The target is human ENPP4, a cell-surface enzyme of the nucleotide pyrophosphatase/phosphodiesterase family, and the binder is a nanobody.

Target sequence: LPPKLLLVSFDGFRADYLKNYEFPHLQNFIKEGVLVEHVKNVFITKTFPNHYSIVTGLYEESHGIVANSMYDAVTKKHFSDSNDKDPFWWNEAVPIWVTNQLQENRSSAAAMWPGTDVPIHDTISSYFMNYNSSVSFEERLNNITMWLNNSNPPVTFATLYWEEPDASGHKYGPEDKENMSRVLKKIDDLIGDLVQRLKMLGLWENLNVIITSDHGMTQCSQDRLINLDSCIDHSYYTLIDLSPVAAILPKINRTEVYNKLKNCSPHMNVYLKEDIPNRFYYQHNDRIQPIILVADEGWTIVLNESSQKLGDHGYDNSLPSMHPFLAAHGPAFHKGYKHSTINIVDIYPMMCHILGLKPHPNNGTFGHTKCLLVDQWCI

Starting nanobody: QVQLVESGGGLVQPGGSLRLSCVASGFTFSGSDYYAIGWFRQAPGKEREGLSSISGKSEGYTSYSDSVKGRFTISRDNAKNTVYLQMNSLKPEDTAVYYCAAGEYIRGSDYWTYDYWGQGTQVTVSS

The site of interest combines helical target residues, including Asp166, Lys171 and Lys186, with loop residues such as Tyr131 and Ser133 and the strand residues Tyr161 and Trp162. Numbering runs sequentially along each chain, without an antibody scheme. Nothing here is measured: every structure and every effect on binding is a model's prediction. Each design modifies the parent sequence, meaning the best so far.

Problem: The starting nanobody has no reliable placement on the target, so its contacts are unknown. What does S32D/K57S, spanning CDR1 and CDR2, do?

Solution: Predicted affinity stays equally poor. Making these loops more negative leaves the placement unresolved.

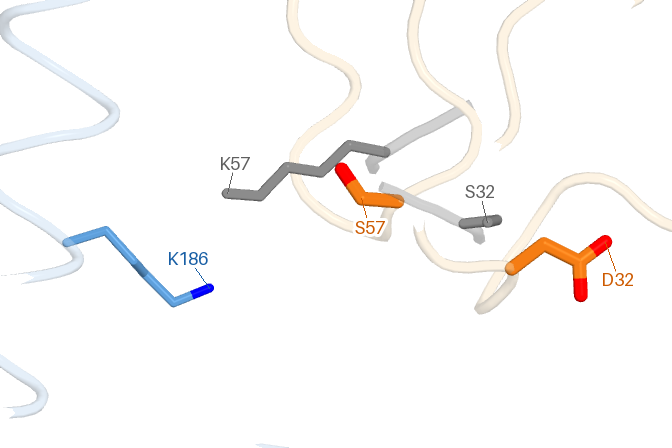
S32D/K57S is shown with target Lys186, with old side chains in gray, new ones in orange and target residues in blue. These views use one predicted model apiece and draw its polar contacts as dashes; some don't hold up in repeat predictions, and the text doesn't count them.

Problem: What about S55D/G56S/K57S, three neighbors in CDR2?

Solution: The prediction is level with the parent sequence, again without a trustworthy interface.

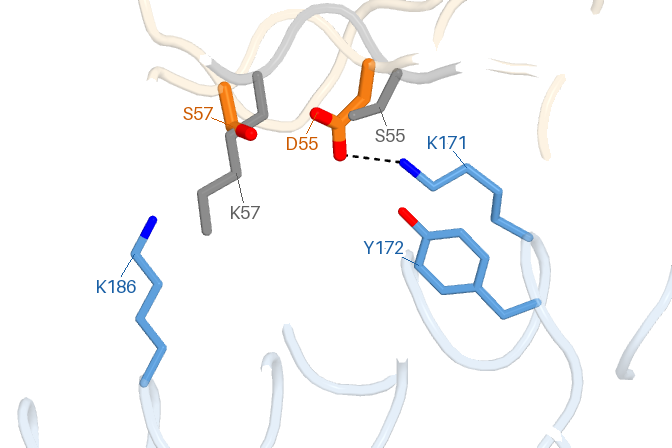
S55D and K57S appear with target Lys171, Tyr172 and Lys186.

Problem: How does K57S/Y111H, which puts a smaller ring in CDR3, fare?

Solution: Predicted affinity is unchanged, and the binding geometry remains uncertain.

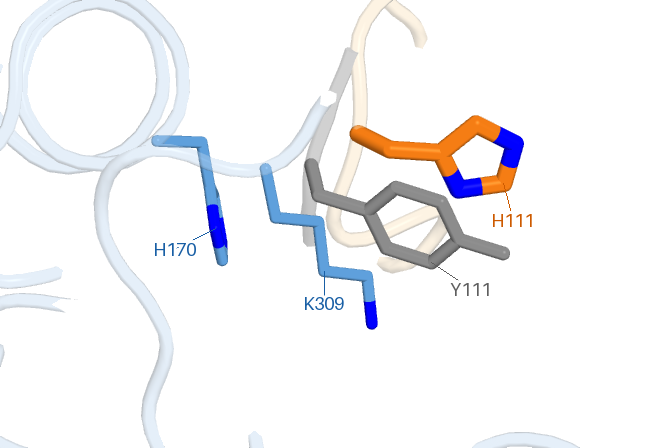
Y111H is drawn with target His170 and Lys309.

Problem: What follows from K57S/G103S, which replaces a flexible CDR3 glycine?

Solution: It comes out neither ahead nor behind in the prediction, with no dependable contacts to interpret.

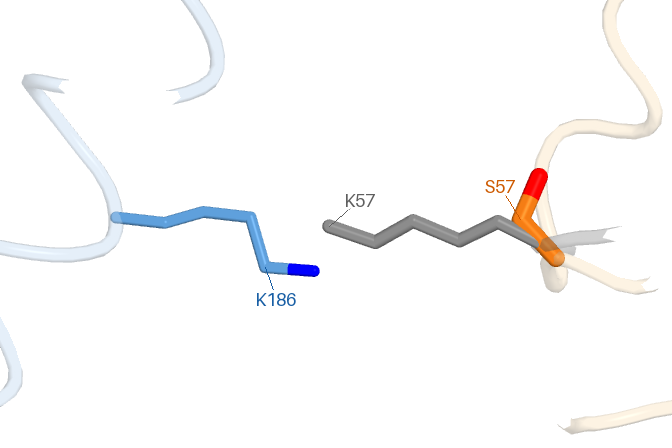
K57S is shown with target Lys186.

Problem: Y34Q/D110N/Y111H replaces two binder tyrosines and neutralizes a CDR3 aspartate. What happens?

Solution: Predicted affinity is as poor as before, and the nanobody still lacks a settled position.

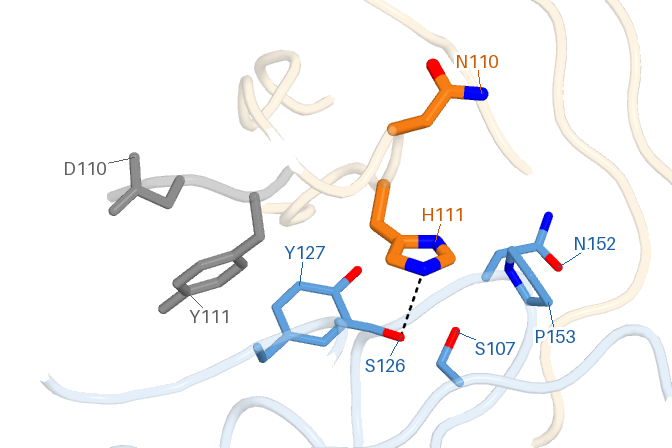
D110N and Y111H appear with target Ser107, Ser126, Tyr127, Asn152 and Pro153, with the old binder overlaid on the new pose.

Problem: What does S30D/G31S/K57S do, adding an acid to CDR1 and removing a base from CDR2?

Solution: The prediction is equally poor and the placement still uncertain. Even so, this design is carried forward as the parent sequence.

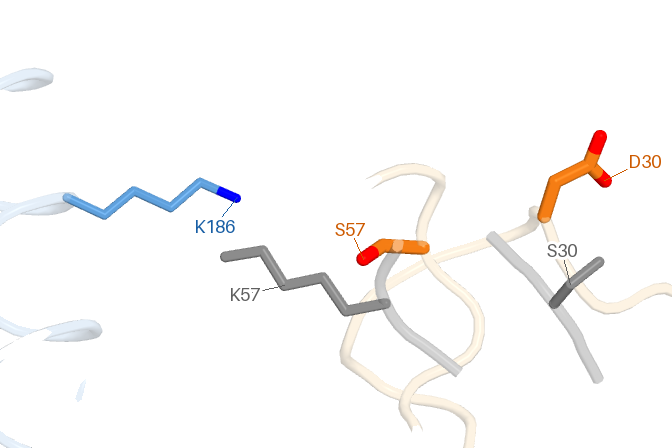
S30D and K57S are drawn with target Lys186.

Problem: D30S/S31G/T62E restores the original CDR1 and adds a CDR2 glutamate. Does that matter?

Solution: Predicted affinity does not move, and no credible interface forms. The parent sequence stays.

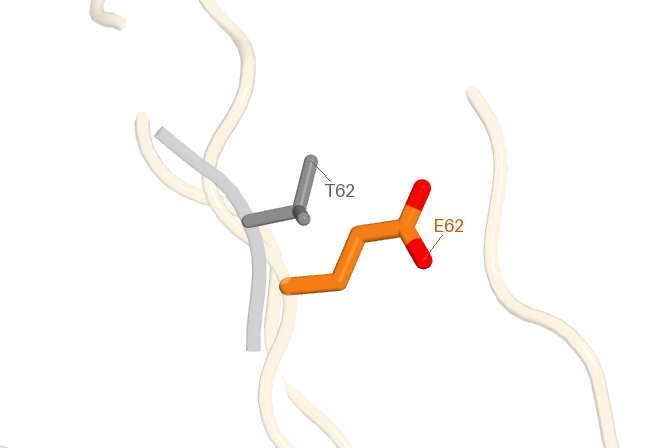
T62E is shown with no target residue near enough to draw.

Problem: What if the same reversion comes with a histidine, as D30S/S31G/S57H?

Solution: The prediction is another tie, with the contacts still unknown.

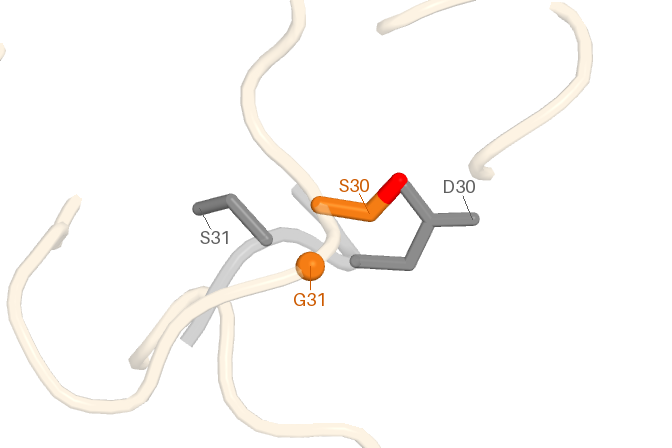
D30S and S31G appear with no target residue in drawing range.

Problem: What does removing a CDR2 hydroxyl through Y61F do?

Solution: Predicted affinity remains poor and the pose doubtful.

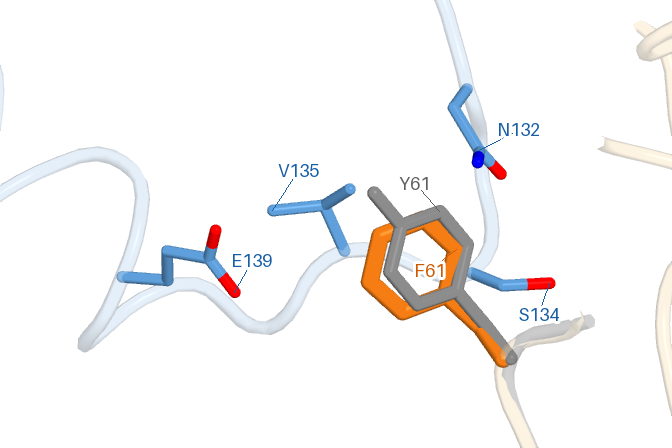
Y61F is shown with target Asn132, Ser134, Val135 and Glu139, with the old binder superimposed on the new pose.

Problem: How about G60S, which restricts the CDR2 backbone?

Solution: It makes no difference to predicted affinity, and the placement stays unreliable.

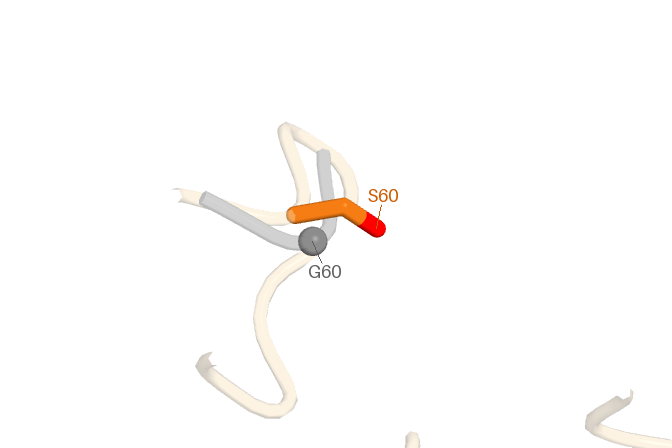
G60S is shown with the old binder overlaid on the new pose and no target residue near enough to draw.

Problem: Y34F/Y111H changes one tyrosine each in CDR1 and CDR3, neither with established contacts. What results?

Solution: Predicted affinity rises sharply, and this becomes the parent sequence. In a now well-defined pose, binder Phe34 nestles against target Ser133, Trp162, Glu163, Glu164 and Ala167, while binder His111 only grazes target Lys309. Phenylalanine may fit where a tyrosine hydroxyl would be crowded or cut off from water. Y111H brings no gain in earlier designs, which points toward Y34F, but Y34F is not tested alone and both may be needed.

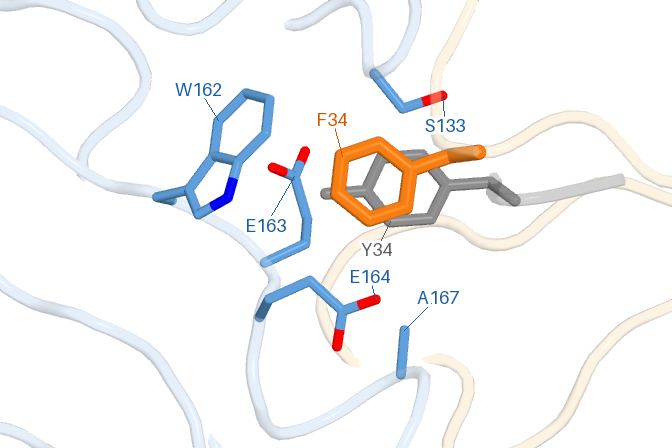
Y34F appears with target Ser133, Trp162, Glu163, Glu164 and Ala167.

Problem: Binder Ser53 brushes target Lys171, binder Gly60 has no lasting contact, and binder Ile106 rests on target Asp81, Ser82 and Tyr131. What does S53D/G60S/I106V do?

Solution: It comes out behind in the prediction and is set aside. Binder Asp53 forms a salt bridge with target Lys171, binder Ser60 makes no stable contact, and binder Val106 only skims target Asp81, Tyr131 and Ser133. Hydrogen bonds appear elsewhere, but binder Glu59 loses its salt bridge to target Lys186, and the backbone of binder Thr62 switches from target Tyr172 to Asn179. Losing the glycine may reshape CDR2, though the three effects cannot be separated.

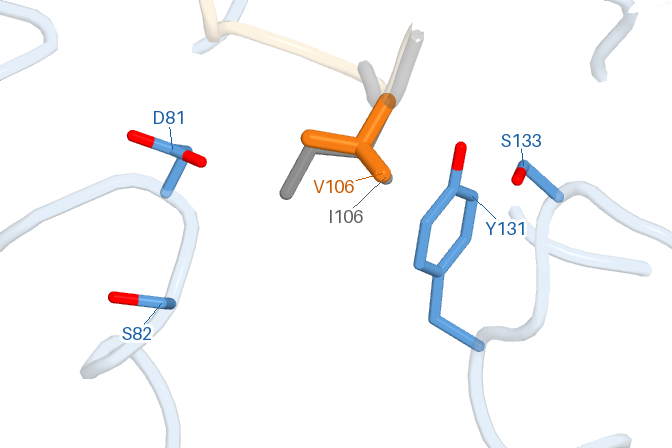
I106V is drawn with target Asp81, Ser82, Tyr131 and Ser133.

Problem: Binder Tyr105 lies against target Glu163, Asp166, Ala167 and His170, hydrogen bonding to Asp166 and, through its backbone, to target Ser133. What is the effect of Y105I?

Solution: Predicted affinity falls steeply, so the parent sequence stays. The model can no longer place the nanobody reliably. Isoleucine has neither the flat ring nor the hydroxyl, suggesting that tyrosine's combination of packing and hydrogen bonding anchors CDR3.

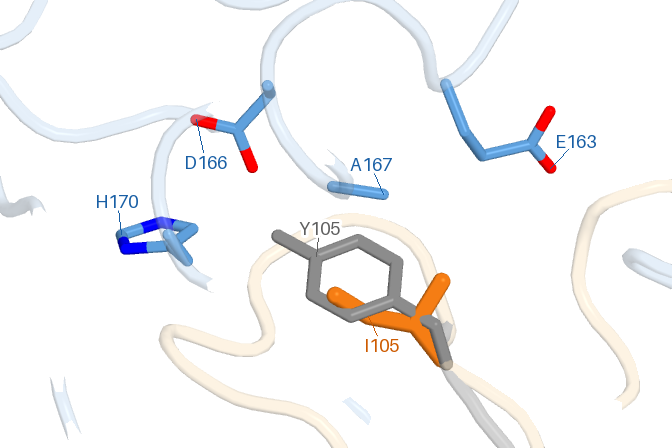
Y105I is shown with target Glu163, Asp166, Ala167 and His170.

Problem: Binder Ser55 has no consistent partner, while binder Ile106 contacts target Asp81, Ser82 and Tyr131. How does S55Y/I106V fare?

Solution: Predicted affinity is higher, and both substitutions are kept. Binder Tyr55 hydrogen bonds to target Ser168 and leans on target Lys171 and Tyr172, while binder Val106 retains only target Tyr131. New hydrogen bonds link binder Ser53 to target Lys171, and binder Asp110 to target Asn68 and Lys309. The tyrosine plausibly fills space that serine cannot reach, although the gain belongs to the pair.

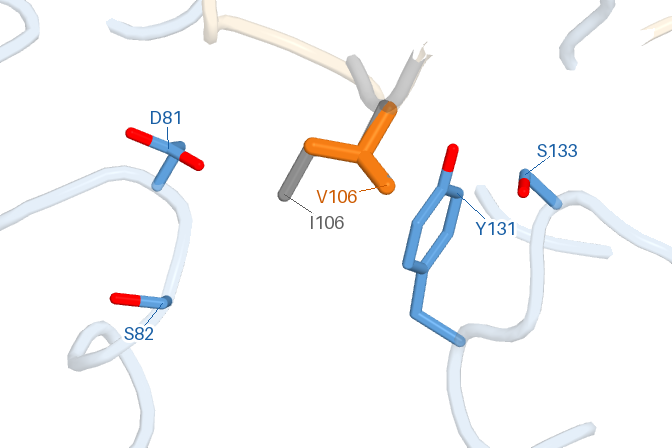
I106V appears with target Asp81, Ser82, Tyr131 and Ser133.

Problem: Neither Asp30 nor Ser57 of the binder holds a target contact. What does D30S/S57R change?

Solution: Predicted affinity is about the same, and the parent sequence stays. Binder Ser30 remains unengaged, while binder Arg57 hydrogen bonds to the backbone of target Ser134 and meets target Ser136. Other contacts come and go: binder Tyr55, for example, gains a hydrogen bond to target Glu164 but leaves target Tyr172. The gains and losses may cancel.

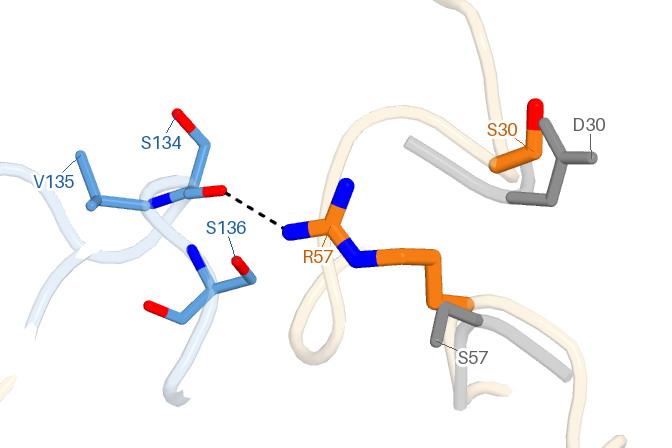
D30S/S57R is drawn with target Ser134, Val135 and Ser136.

Problem: Binder Ser53 hydrogen bonds to target Lys171, binder Ser57 lacks a steady partner, and binder His111 grazes target Lys309. What comes of S53D/S57R/H111E?

Solution: It comes out slightly ahead in the prediction and is kept. Binder Asp53 makes a salt bridge with target Lys171, binder Arg57 again reaches target Ser134 and Ser136, and binder Glu111 scarcely meets target Lys309. Binder Tyr55 trades target Ser168 and Tyr172 for Glu164. Better charge pairing may help, but S53D also occurs in a losing design and S57R in a neutral one, so no single substitution earns the credit.

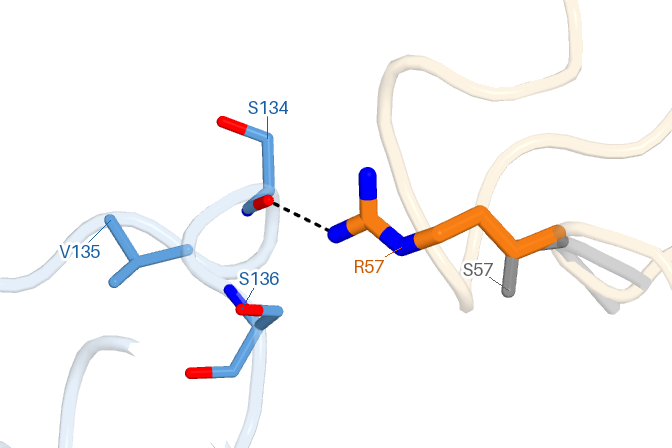
S57R is shown with target Ser134, Val135 and Ser136.

That design is the best overall. It carries S30D/G31S/Y34F/S53D/S55Y/K57R/I106V/Y111E, with a confidently modelled interface and far higher predicted affinity than the start.

Final nanobody: QVQLVESGGGLVQPGGSLRLSCVASGFTFDSSDFYAIGWFRQAPGKEREGLSDIYGRSEGYTSYSDSVKGRFTISRDNAKNTVYLQMNSLKPEDTAVYYCAAGEYVRGSDEWTYDYWGQGTQVTVSS

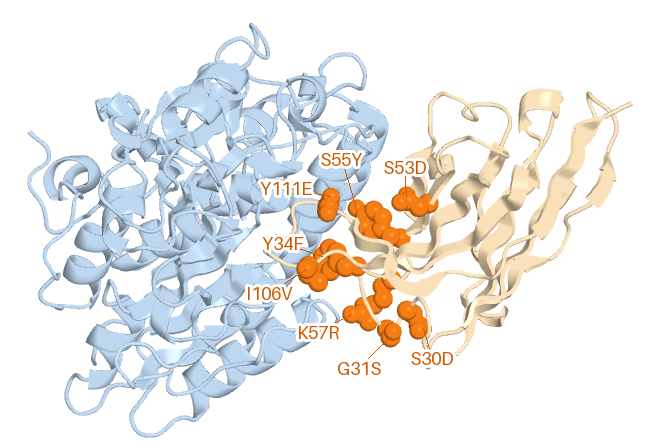
The whole final complex shows the target in pale blue, the binder in pale orange and side chains that differ from the start as orange spheres.

Against this target, the predictions favor two aromatic anchors on the binder: Phe34 beside target Trp162, and Tyr105 bonded to target Asp166. They also favor Tyr55 and a small polar or acidic residue at binder position 53, both engaging target Lys171.

Charged binder residues extend the modelled interface, although their roles are not individually tested. Arg107 lies among target aromatics and pairs with target Asp84, Asp110 pairs with target Lys46 while bonding to target His170 and His313, and Glu59 pairs with target Lys186.

The predictions argue against replacing binder Tyr105 with a branched aliphatic side chain and, more tentatively, against tyrosine at binder position 34 or losing binder Gly60. Changing loop charges without the aromatic fit brings no predicted benefit.